# Substitutions in a minibinder against a NUDIX hydrolase

The target is a NUDIX hydrolase from Chloroflexota.

Target sequence: MVGKPSLLAHHKPIYAVGAVAYRYDARGRLQVLVIKKRNGYWTLPKGGVRPGEEHATALLRELREETGLVGIVEDEVAQVQYITPRRRLPRRKIVTYYLVRVALDAIAIPGAHPGEVIEQVRWVRPQGAQRRVKRKRIRNIIARAETCLRARNDQSVTESQ

Starting minibinder sequence: QEPTVPVFTFFPDGTVEVSDIPFLEMILDDGEPELEAAEKAGAPQARIASLQRQIRETKRAMQ

The predicted pose of the binder on its target:
């Protein structure tokens, strides 16, 4: 988190967390989790961080609420920042995306949130995620997660030789 | 046509990408935490109802 530029140093940021939840199928092929919201958009699971809540705790809570899944929070993939009006003063919004490892036998079920309905939860290959997700920033986050996971696997194979 | 706000994405390798977010999507991302905070603080019901209406109307407009 350290080292990112501060856009509005006078106001406390609004923090959120998102997940690139992933698993490997029986043939060792990568799958990522995408959710479809009622308005038809495919995206990644994401939710707000409560005051005093650690990011991993918030992410696992939100993942369970939206999808019923449990997993292991791993490396940061990306951090998204923008300025949003709130009440009368602009606030910086900071969304941090993490890899989340999920077991192959876990079953994802669309959750219900007050004021928001998750229509679908799907495990898809990265190419399938790229076809479904229309927002470039989310597509790029998924692509970077795939790159990170491939690099991890290459290093693991080398070290075990 | 659709108003947007610039969004910066920072990656661990130090690269930064710029993209846009639709203004209505941004309004939802801000409004939901604001509603939660107002409810927890016991804000007047008129304020809570106003926030609920804004969120509902924004979701409808995004369809």
């Amino acid at each position: 988190m350290v080292g990112k530029p501060s856009l509005l140093a006078h106001h406390k940021p609004i923090y959120a967390v998102g997940a690139v939840a992933y698993r490997y199928d029986a043939r060792g092929r990568l799958q990522v989790l995408v959710i479809k919201k009622r308005n038809g958009y495919w995206t990644l699971p994401k939710g707000g961080v409560r005051p005093g809540e650690e990011h991993a705790t918030a992410l696992l809570r939100e993942l369970r609420e939206e999808t019923g899944l449990v997993g292991i929070v791993e490396d940061e993939v990306a951090q998204v920042q923008y300025i949003t009006p709130r009440r009368r003063l602009p606030r910086r919004k900071i969304v941090t995306y993490y890899l989340v490892r999920v077991a192959l036998d876990a079953i994802a079920i669309p959750g219900a949130h007050p004021g928001e309905v998750i229509e679908q939860v799907r495990w898809v290959r990265p190419q399938g995620a790229q076809r479904r997700v229309k927002r470039k920033r989310i597509r790029n986050i998924i692509a970077r997660a795939e790159t990170c996971l491939r690099a991890r696997n290459d290093q693991s194979v080398t070290e075990s030789q | 046509q659709e108003p947007t706000v610039p969004v910066f994405t920072f990656f661990p390798d130090g690269t930064v990408e710029v993209s846009d977010i639709p203004f209505l999507e941004m309004i939802l991302d801000d409004g939901e935490p604001e509603l939660e905070a107002a409810e927890k603080a016991g804000a007047p019901q008129a304020r809570i109802a106003s926030l609920q209406r804004q969120i509902r109307e924004t979701k409808r407009a995004m369809q």

All structures and effects described here come from computation and have not been measured in an experiment.

## M26V

Binder M26, in the first helix, rests against target Y82, T84 and P85. What happens with a shorter, branched valine?

Result: The predicted effect is neutral, and the starting design remains the baseline. V26 keeps target Y82 and P85 but loses T84, while binder V5 reaches Y82. Methionine's full length seems dispensable.

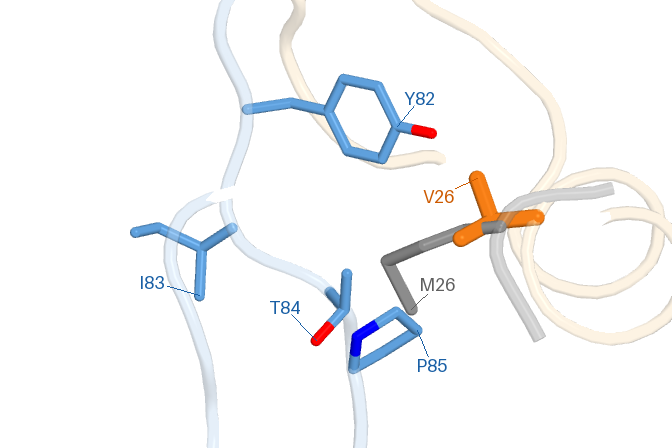
M26V, with the old side chain in gray, the new one in orange, and target Y82, I83, T84 and P85 in blue. These views use one predicted model apiece and draw its polar contacts as dashes; the description keeps to bonds found in a majority of the models.

## T9Y/R47E

On the binder's first strand, T9 contacts target V80 and I141. In its second helix, R47 sits near the similarly charged target R87. How do an aromatic ring and a charge reversal fare together?

Result: The calculation shows no preference, so the baseline stays. Y9 adds target R137 and N140, E47 has no lasting partner, and the binder shifts. Broader contact and the removal of a possible repulsion bring no net benefit.

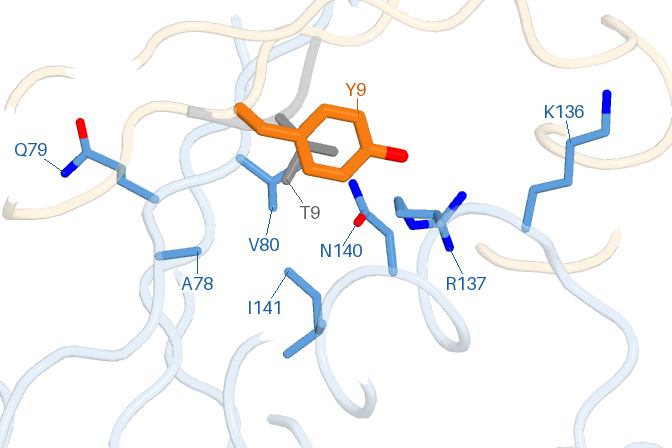
T9Y among target residues including V80, R137, N140 and I141.

## R47Y

What if binder R47, close to the positive charge of target R87, becomes an uncharged tyrosine?

Result: This candidate comes out level with the baseline and is set aside. Y47 only grazes target R86. With the previous candidate, this suggests that the neighboring arginines cost little.

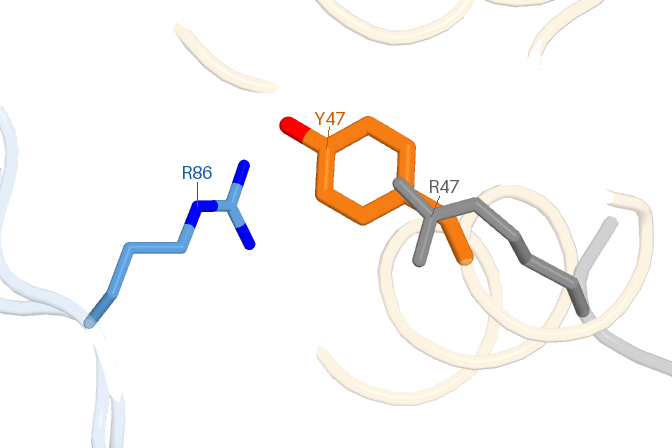
R47Y near target R86, with the old binder superimposed on the new pose.

## D29N/K59F

Binder D29, in the first helix, forms a salt bridge with target K46 and a hydrogen bond to Y82. Binder K59, in the second helix, skims target G115. Does removing both charges matter?

Result: The predicted effect is negligible, and neither substitution is kept. The binder shifts, leaving N29 with faint contacts while F59 and I27 settle on target P85. The added packing may offset the lost salt bridge.

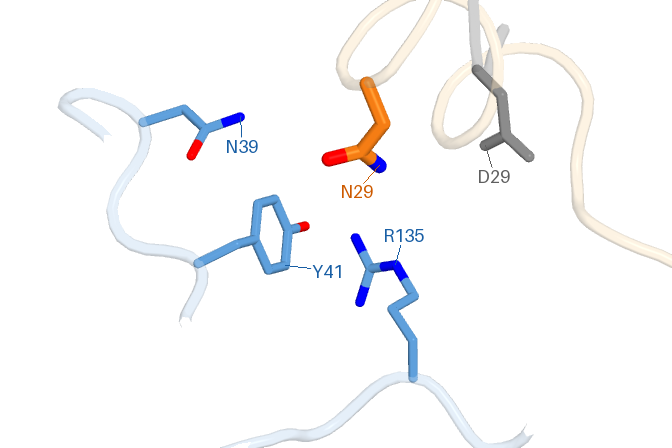
D29N with target N39, Y41 and R135, the old binder overlaid on the new pose.

## D29E/E32Q

Binder D29 engages target K46 and Y82, and E32, a helical turn later, lies near the acidic target E116. What comes of lengthening the first acid and neutralizing the second?

Result: The pair is neither favored nor disfavored, leaving the baseline in place. E29 pairs with target K46, R135 and R137, and Q32 brushes R38. The charges look better matched, so the contacts do not explain the tie.

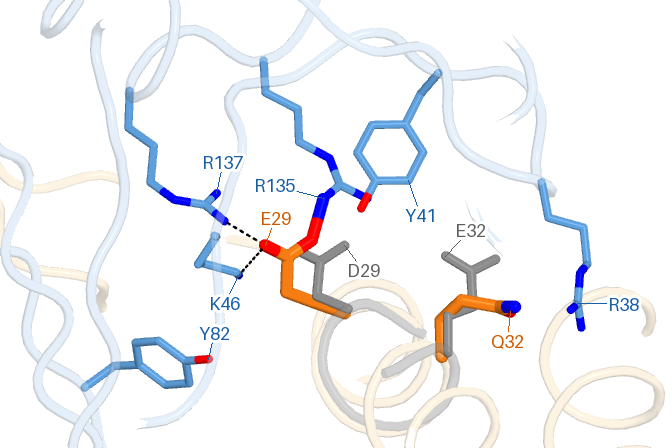
D29E/E32Q with target residues including R38, K46, R135 and R137, the old binder overlaid on the new pose.

## P6V/M26L/E32L

Binder P6, on the first strand, lightly contacts target Y82. Binder M26 covers target Y82, T84 and P85, and binder E32 is near target E116. How does an aliphatic replacement at each position do?

Result: There is no appreciable predicted effect, and the baseline holds. In a shifted pose, L26 retains only target Y82, V6 remains peripheral and L32 finds no stable partner. Binder V5 moves onto target Y82 and P85, possibly compensating.

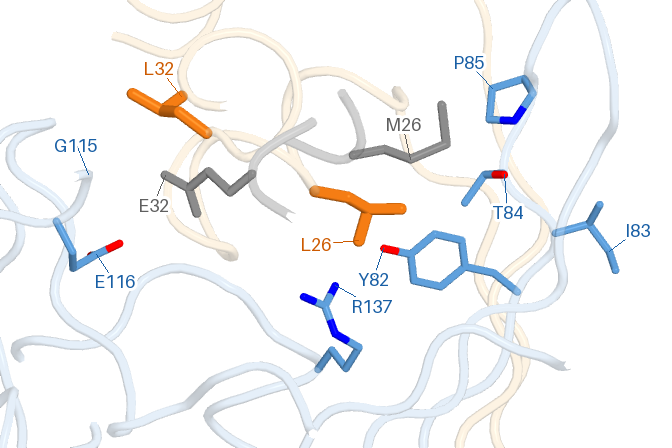
M26L/E32L with target residues including Y82, T84, P85 and E116.

## F23K/G31L

Neither F23 nor G31, both in the binder's first helix, contacts the target consistently. What do lysine and leucine do there?

Result: The calculation favors this candidate, which becomes the baseline. K23 lies against target P85 and L31 against R86, and binder V5 and I27 also join this loop. Better coverage of the loop is a plausible cause, and replacing glycine may steady the helix, but the two substitutions cannot be credited separately.

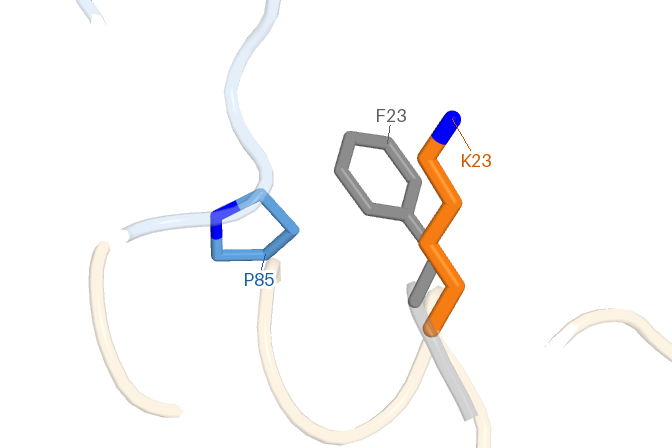
F23K beside target P85, with the old binder superimposed on the new pose.

## E25Y/D30W

In the baseline's first helix, E25 forms a salt bridge with target R135, while D30 pairs with target K93 and hydrogen bonds to Y82. What is the effect of making both aromatic?

Result: The predicted effect is negative, so both acids stay. Y25 hardly reaches target R135. W30 contacts target I14, T84 and R86, but binder I27 and L31 lose their hold on R86. The new packing probably fails to repay the lost polar interactions and loop contacts.

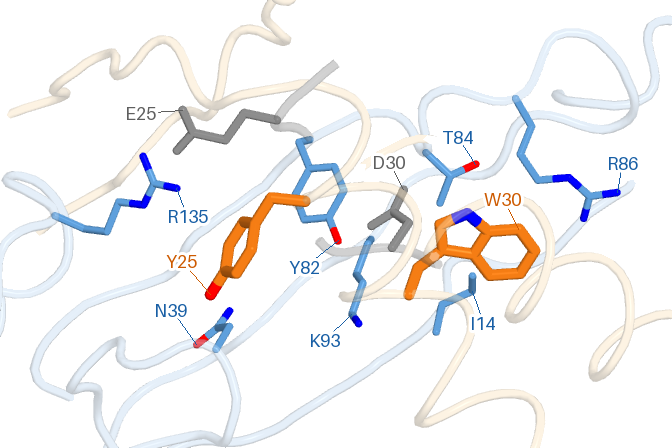
E25Y/D30W with target residues including I14, T84, R86, K93 and R135.

## D13Q

Binder D13, in the loop between the strands, makes a salt bridge with target R144. How does a neutral glutamine compare?

Result: It is strongly disfavored by the calculation, and D13 is retained. Q13 makes only glancing contact with target R144, and binder I27 and L31 come away from target R86. The salt bridge appears to anchor this end of the binder.

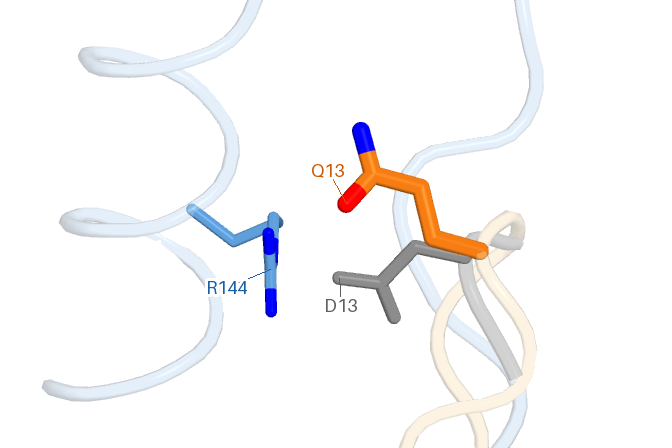
D13Q next to target R144.

## F10V/S19Q/D29E

Binder F10 shares a backbone hydrogen bond with target Q79 and lays its ring over Q79 and Q81. Binder S19, on the second strand, just reaches target R137, and binder D29 now pairs with target R135 and R137. What follows from shrinking the first side chain and lengthening the others?

Result: The predicted effect is positive, and all three substitutions enter the baseline. V10 preserves the backbone bond. Q19 contacts target K136 and hydrogen bonds to the R137 backbone, while E29 keeps the salt bridges and adds packing against R135. Longer reach toward this basic patch may help, though no substitution is isolated.

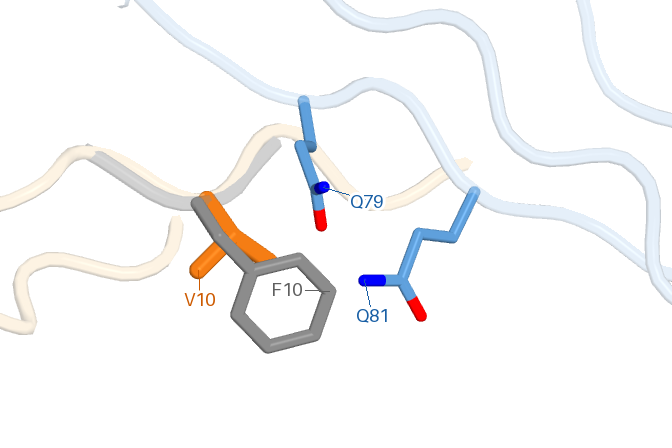
F10V alongside target Q79 and Q81.

## F11Q/M26Q

Binder F11, on the first strand, sits against target A78 and R144, and binder M26 against target Y82 and P85. What if both become polar glutamines?

Result: The calculation strongly disfavors the pair, and it is dropped. No reliable binding arrangement is predicted, so new contacts cannot be described. Lost hydrophobic packing is a likely cause, at either position or both.

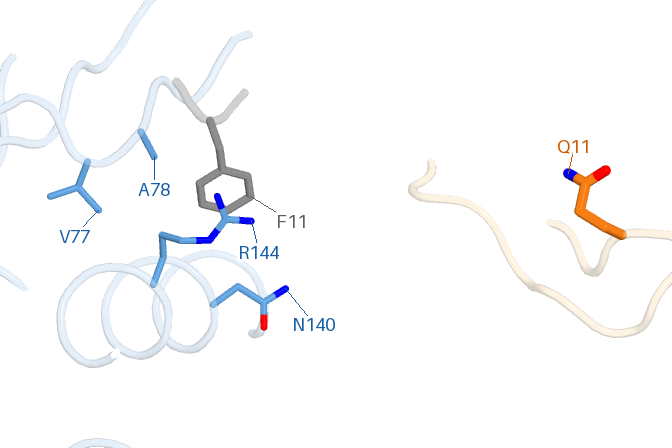
F11Q with target V77, A78, N140 and R144, the candidate placed on the earlier design's pose.

## F11N

How does the binder respond when only F11, the ring on target A78 and R144, changes to a small amide?

Result: The predicted effect is large and negative, so F11 stays. N11 has no persistent target contact, and the binder adopts a different pose. The ring probably helps seat the strand, and its loss could also account for the previous outcome.

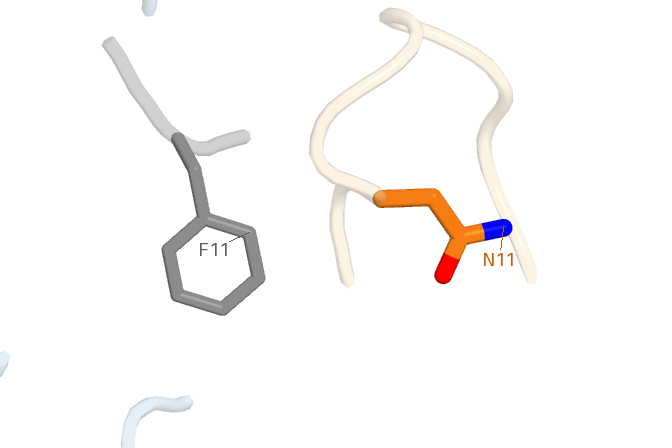
F11N, with the old binder overlaid on the new pose and no target residue near enough to draw.

## E29W

Binder E29 forms salt bridges with target R135 and R137. Aromatic rings can also interact with arginine, so how does tryptophan do?

Result: This candidate is disfavored, and the baseline keeps E29. W29 only skims those arginines. Since asparagine was tolerated here alongside K59F, the penalty may reflect poorly placed bulk as well as lost charge.

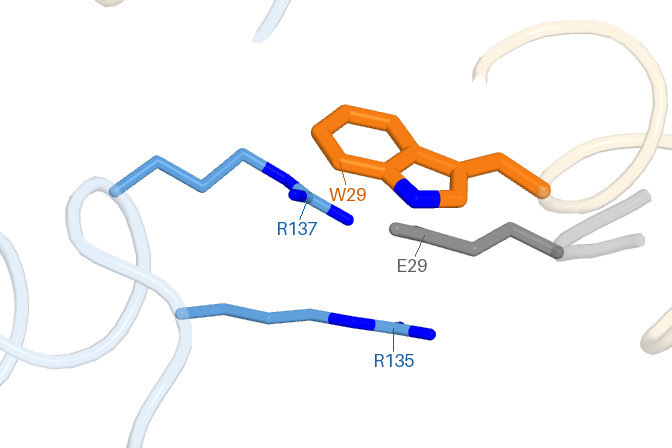
E29W beside target R135 and R137.

## M26W

Binder M26 rests on target Y82 and P85. What does a much larger hydrophobic side chain do here?

Result: The calculation disfavors it, and methionine remains. W26 keeps these partners and adds target R137, but binder V5 loses target P85, binder Q19 loses its bond to the R137 backbone, and binder D30 loses its packing on Y82. Given the tolerance for valine and leucine, crowding is a reasonable explanation.

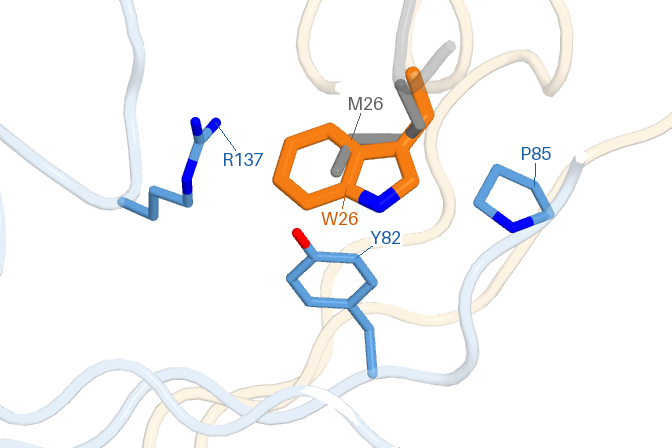
M26W among target Y82, P85 and R137.

## F8Y/V10F

Binder F8 and V10 form backbone hydrogen bonds with target Q81 and Q79, respectively. Does it matter if the first gains a hydroxyl and the second returns to phenylalanine?

Result: The predicted effect is neutral, so the baseline is unchanged. The backbone bonds persist, and F10 adds contact with target G3 and Q81. These positions seem to work mainly through the backbone, which also suggests that F10V did not drive the earlier gain.

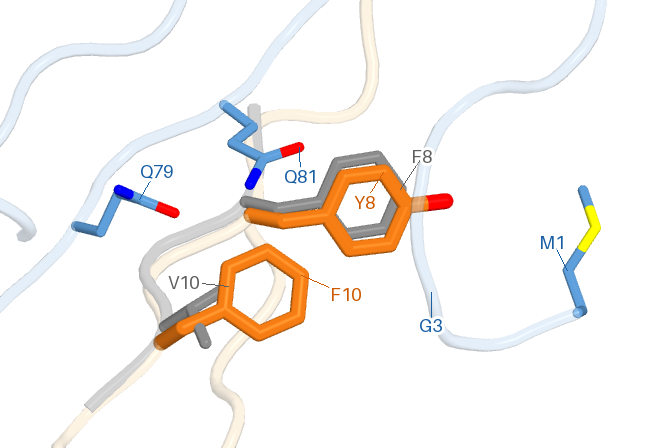
F8Y/V10F with target M1, G3, Q79 and Q81.

## V7I/T9Q

On the same strand, binder V7 touches target Y82 and binder T9 touches target I141. What happens when both grow?

Result: The pair has a negative predicted effect and is not carried forward. I7 adds target R137, and Q9 trades I141 for hydrogen bonds to N140 and the R137 backbone. Binder V5 and D30 lose packing on target P85 and Y82. The new bonds may not repay the lost packing; the tolerated Y9, by comparison, kept I141.

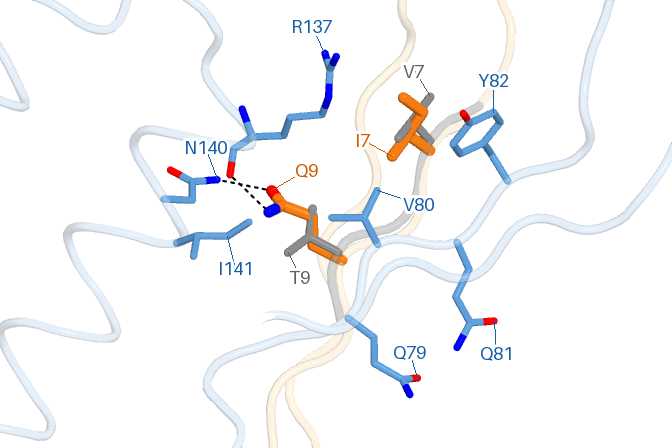
V7I/T9Q with target residues including Y82, R137, N140 and I141.

## P33D

Binder P33 lies in the first helix and has no regular target partner. What does aspartate change?

Result: It is favored by the calculation and joins the baseline. D33 forms salt bridges with target K46 and K93, a likely source of the gain. Removing a proline, which cannot donate a backbone hydrogen bond, may also suit the helix.

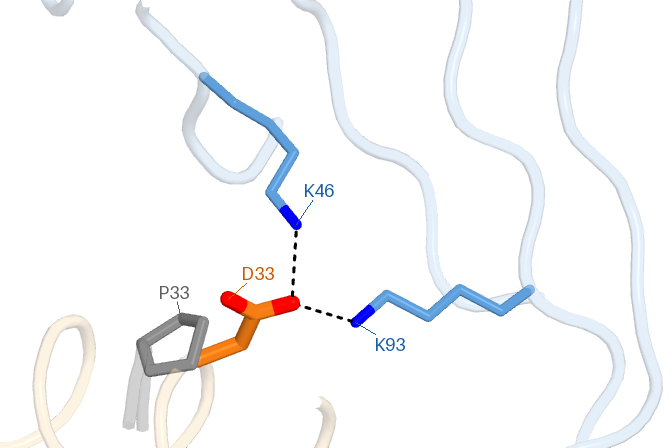
P33D with target K46 and K93.

## Q19S/I27Y

Binder Q19 leans on target K136, and binder I27, in the first helix, on target P85. How does a return to serine combine with a new tyrosine?

Result: The calculation finds little difference, and neither substitution is adopted. S19 loses steady contact, Y27 spans target P85 and R86, and binder V5 leaves P85. The changes may cancel, or each may matter little.

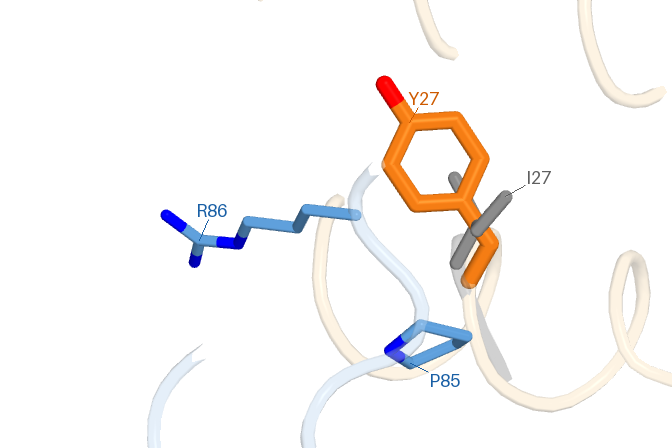
I27Y beside target P85 and R86.

## F23K/G31L/F10V/S19Q/D29E/P33D

The best design in the series is the baseline reached with P33D. The calculation strongly favors it over the starting design, and its interface is predicted with confidence.

Final sequence: QEPTVPVFTVFPDGTVEVQDIPKLEMILEDLEDELEAAEKAGAPQARIASLQRQIRETKRAMQ

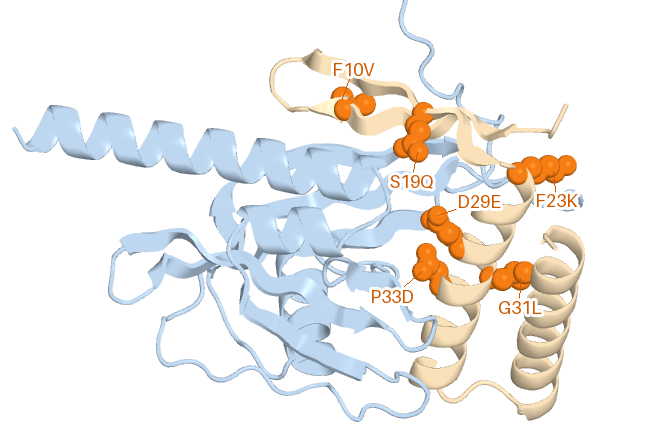
The final complex, with the target in pale blue, the binder in pale orange and side chains that differ from the start as orange spheres.

## What this target wants from a binder

The predictions favor a binder strand whose backbone, at positions 8 and 10, pairs with target Q81 and Q79. The clearest side-chain preferences are nearby: a hydrophobic ring at binder position 11 against target A78 and R144, and an acid at 13 for R144. Swapping either for the amides tried carries a large predicted cost. Compact valine and threonine at binder positions 7 and 9 suit target Y82 and I141.

Along the binder's first helix, the predictions favor acids facing basic target residues: E29 toward R135 and R137, D30 toward K93, and D33 toward K46 and K93. Only D33 has a gain attributable to a single substitution. Binder position 26 suits a modest hydrophobic side chain on target Y82, and binder K23 and L31 are favored as a pair against target P85 and R86.

Binder positions 8, 10, 32 and 47 appear tolerant of the changes tried. The predictions argue against tryptophan at 26 or 29, against making 25 and 30 aromatic together, and against adding contacts at the expense of the packing and salt bridges around them.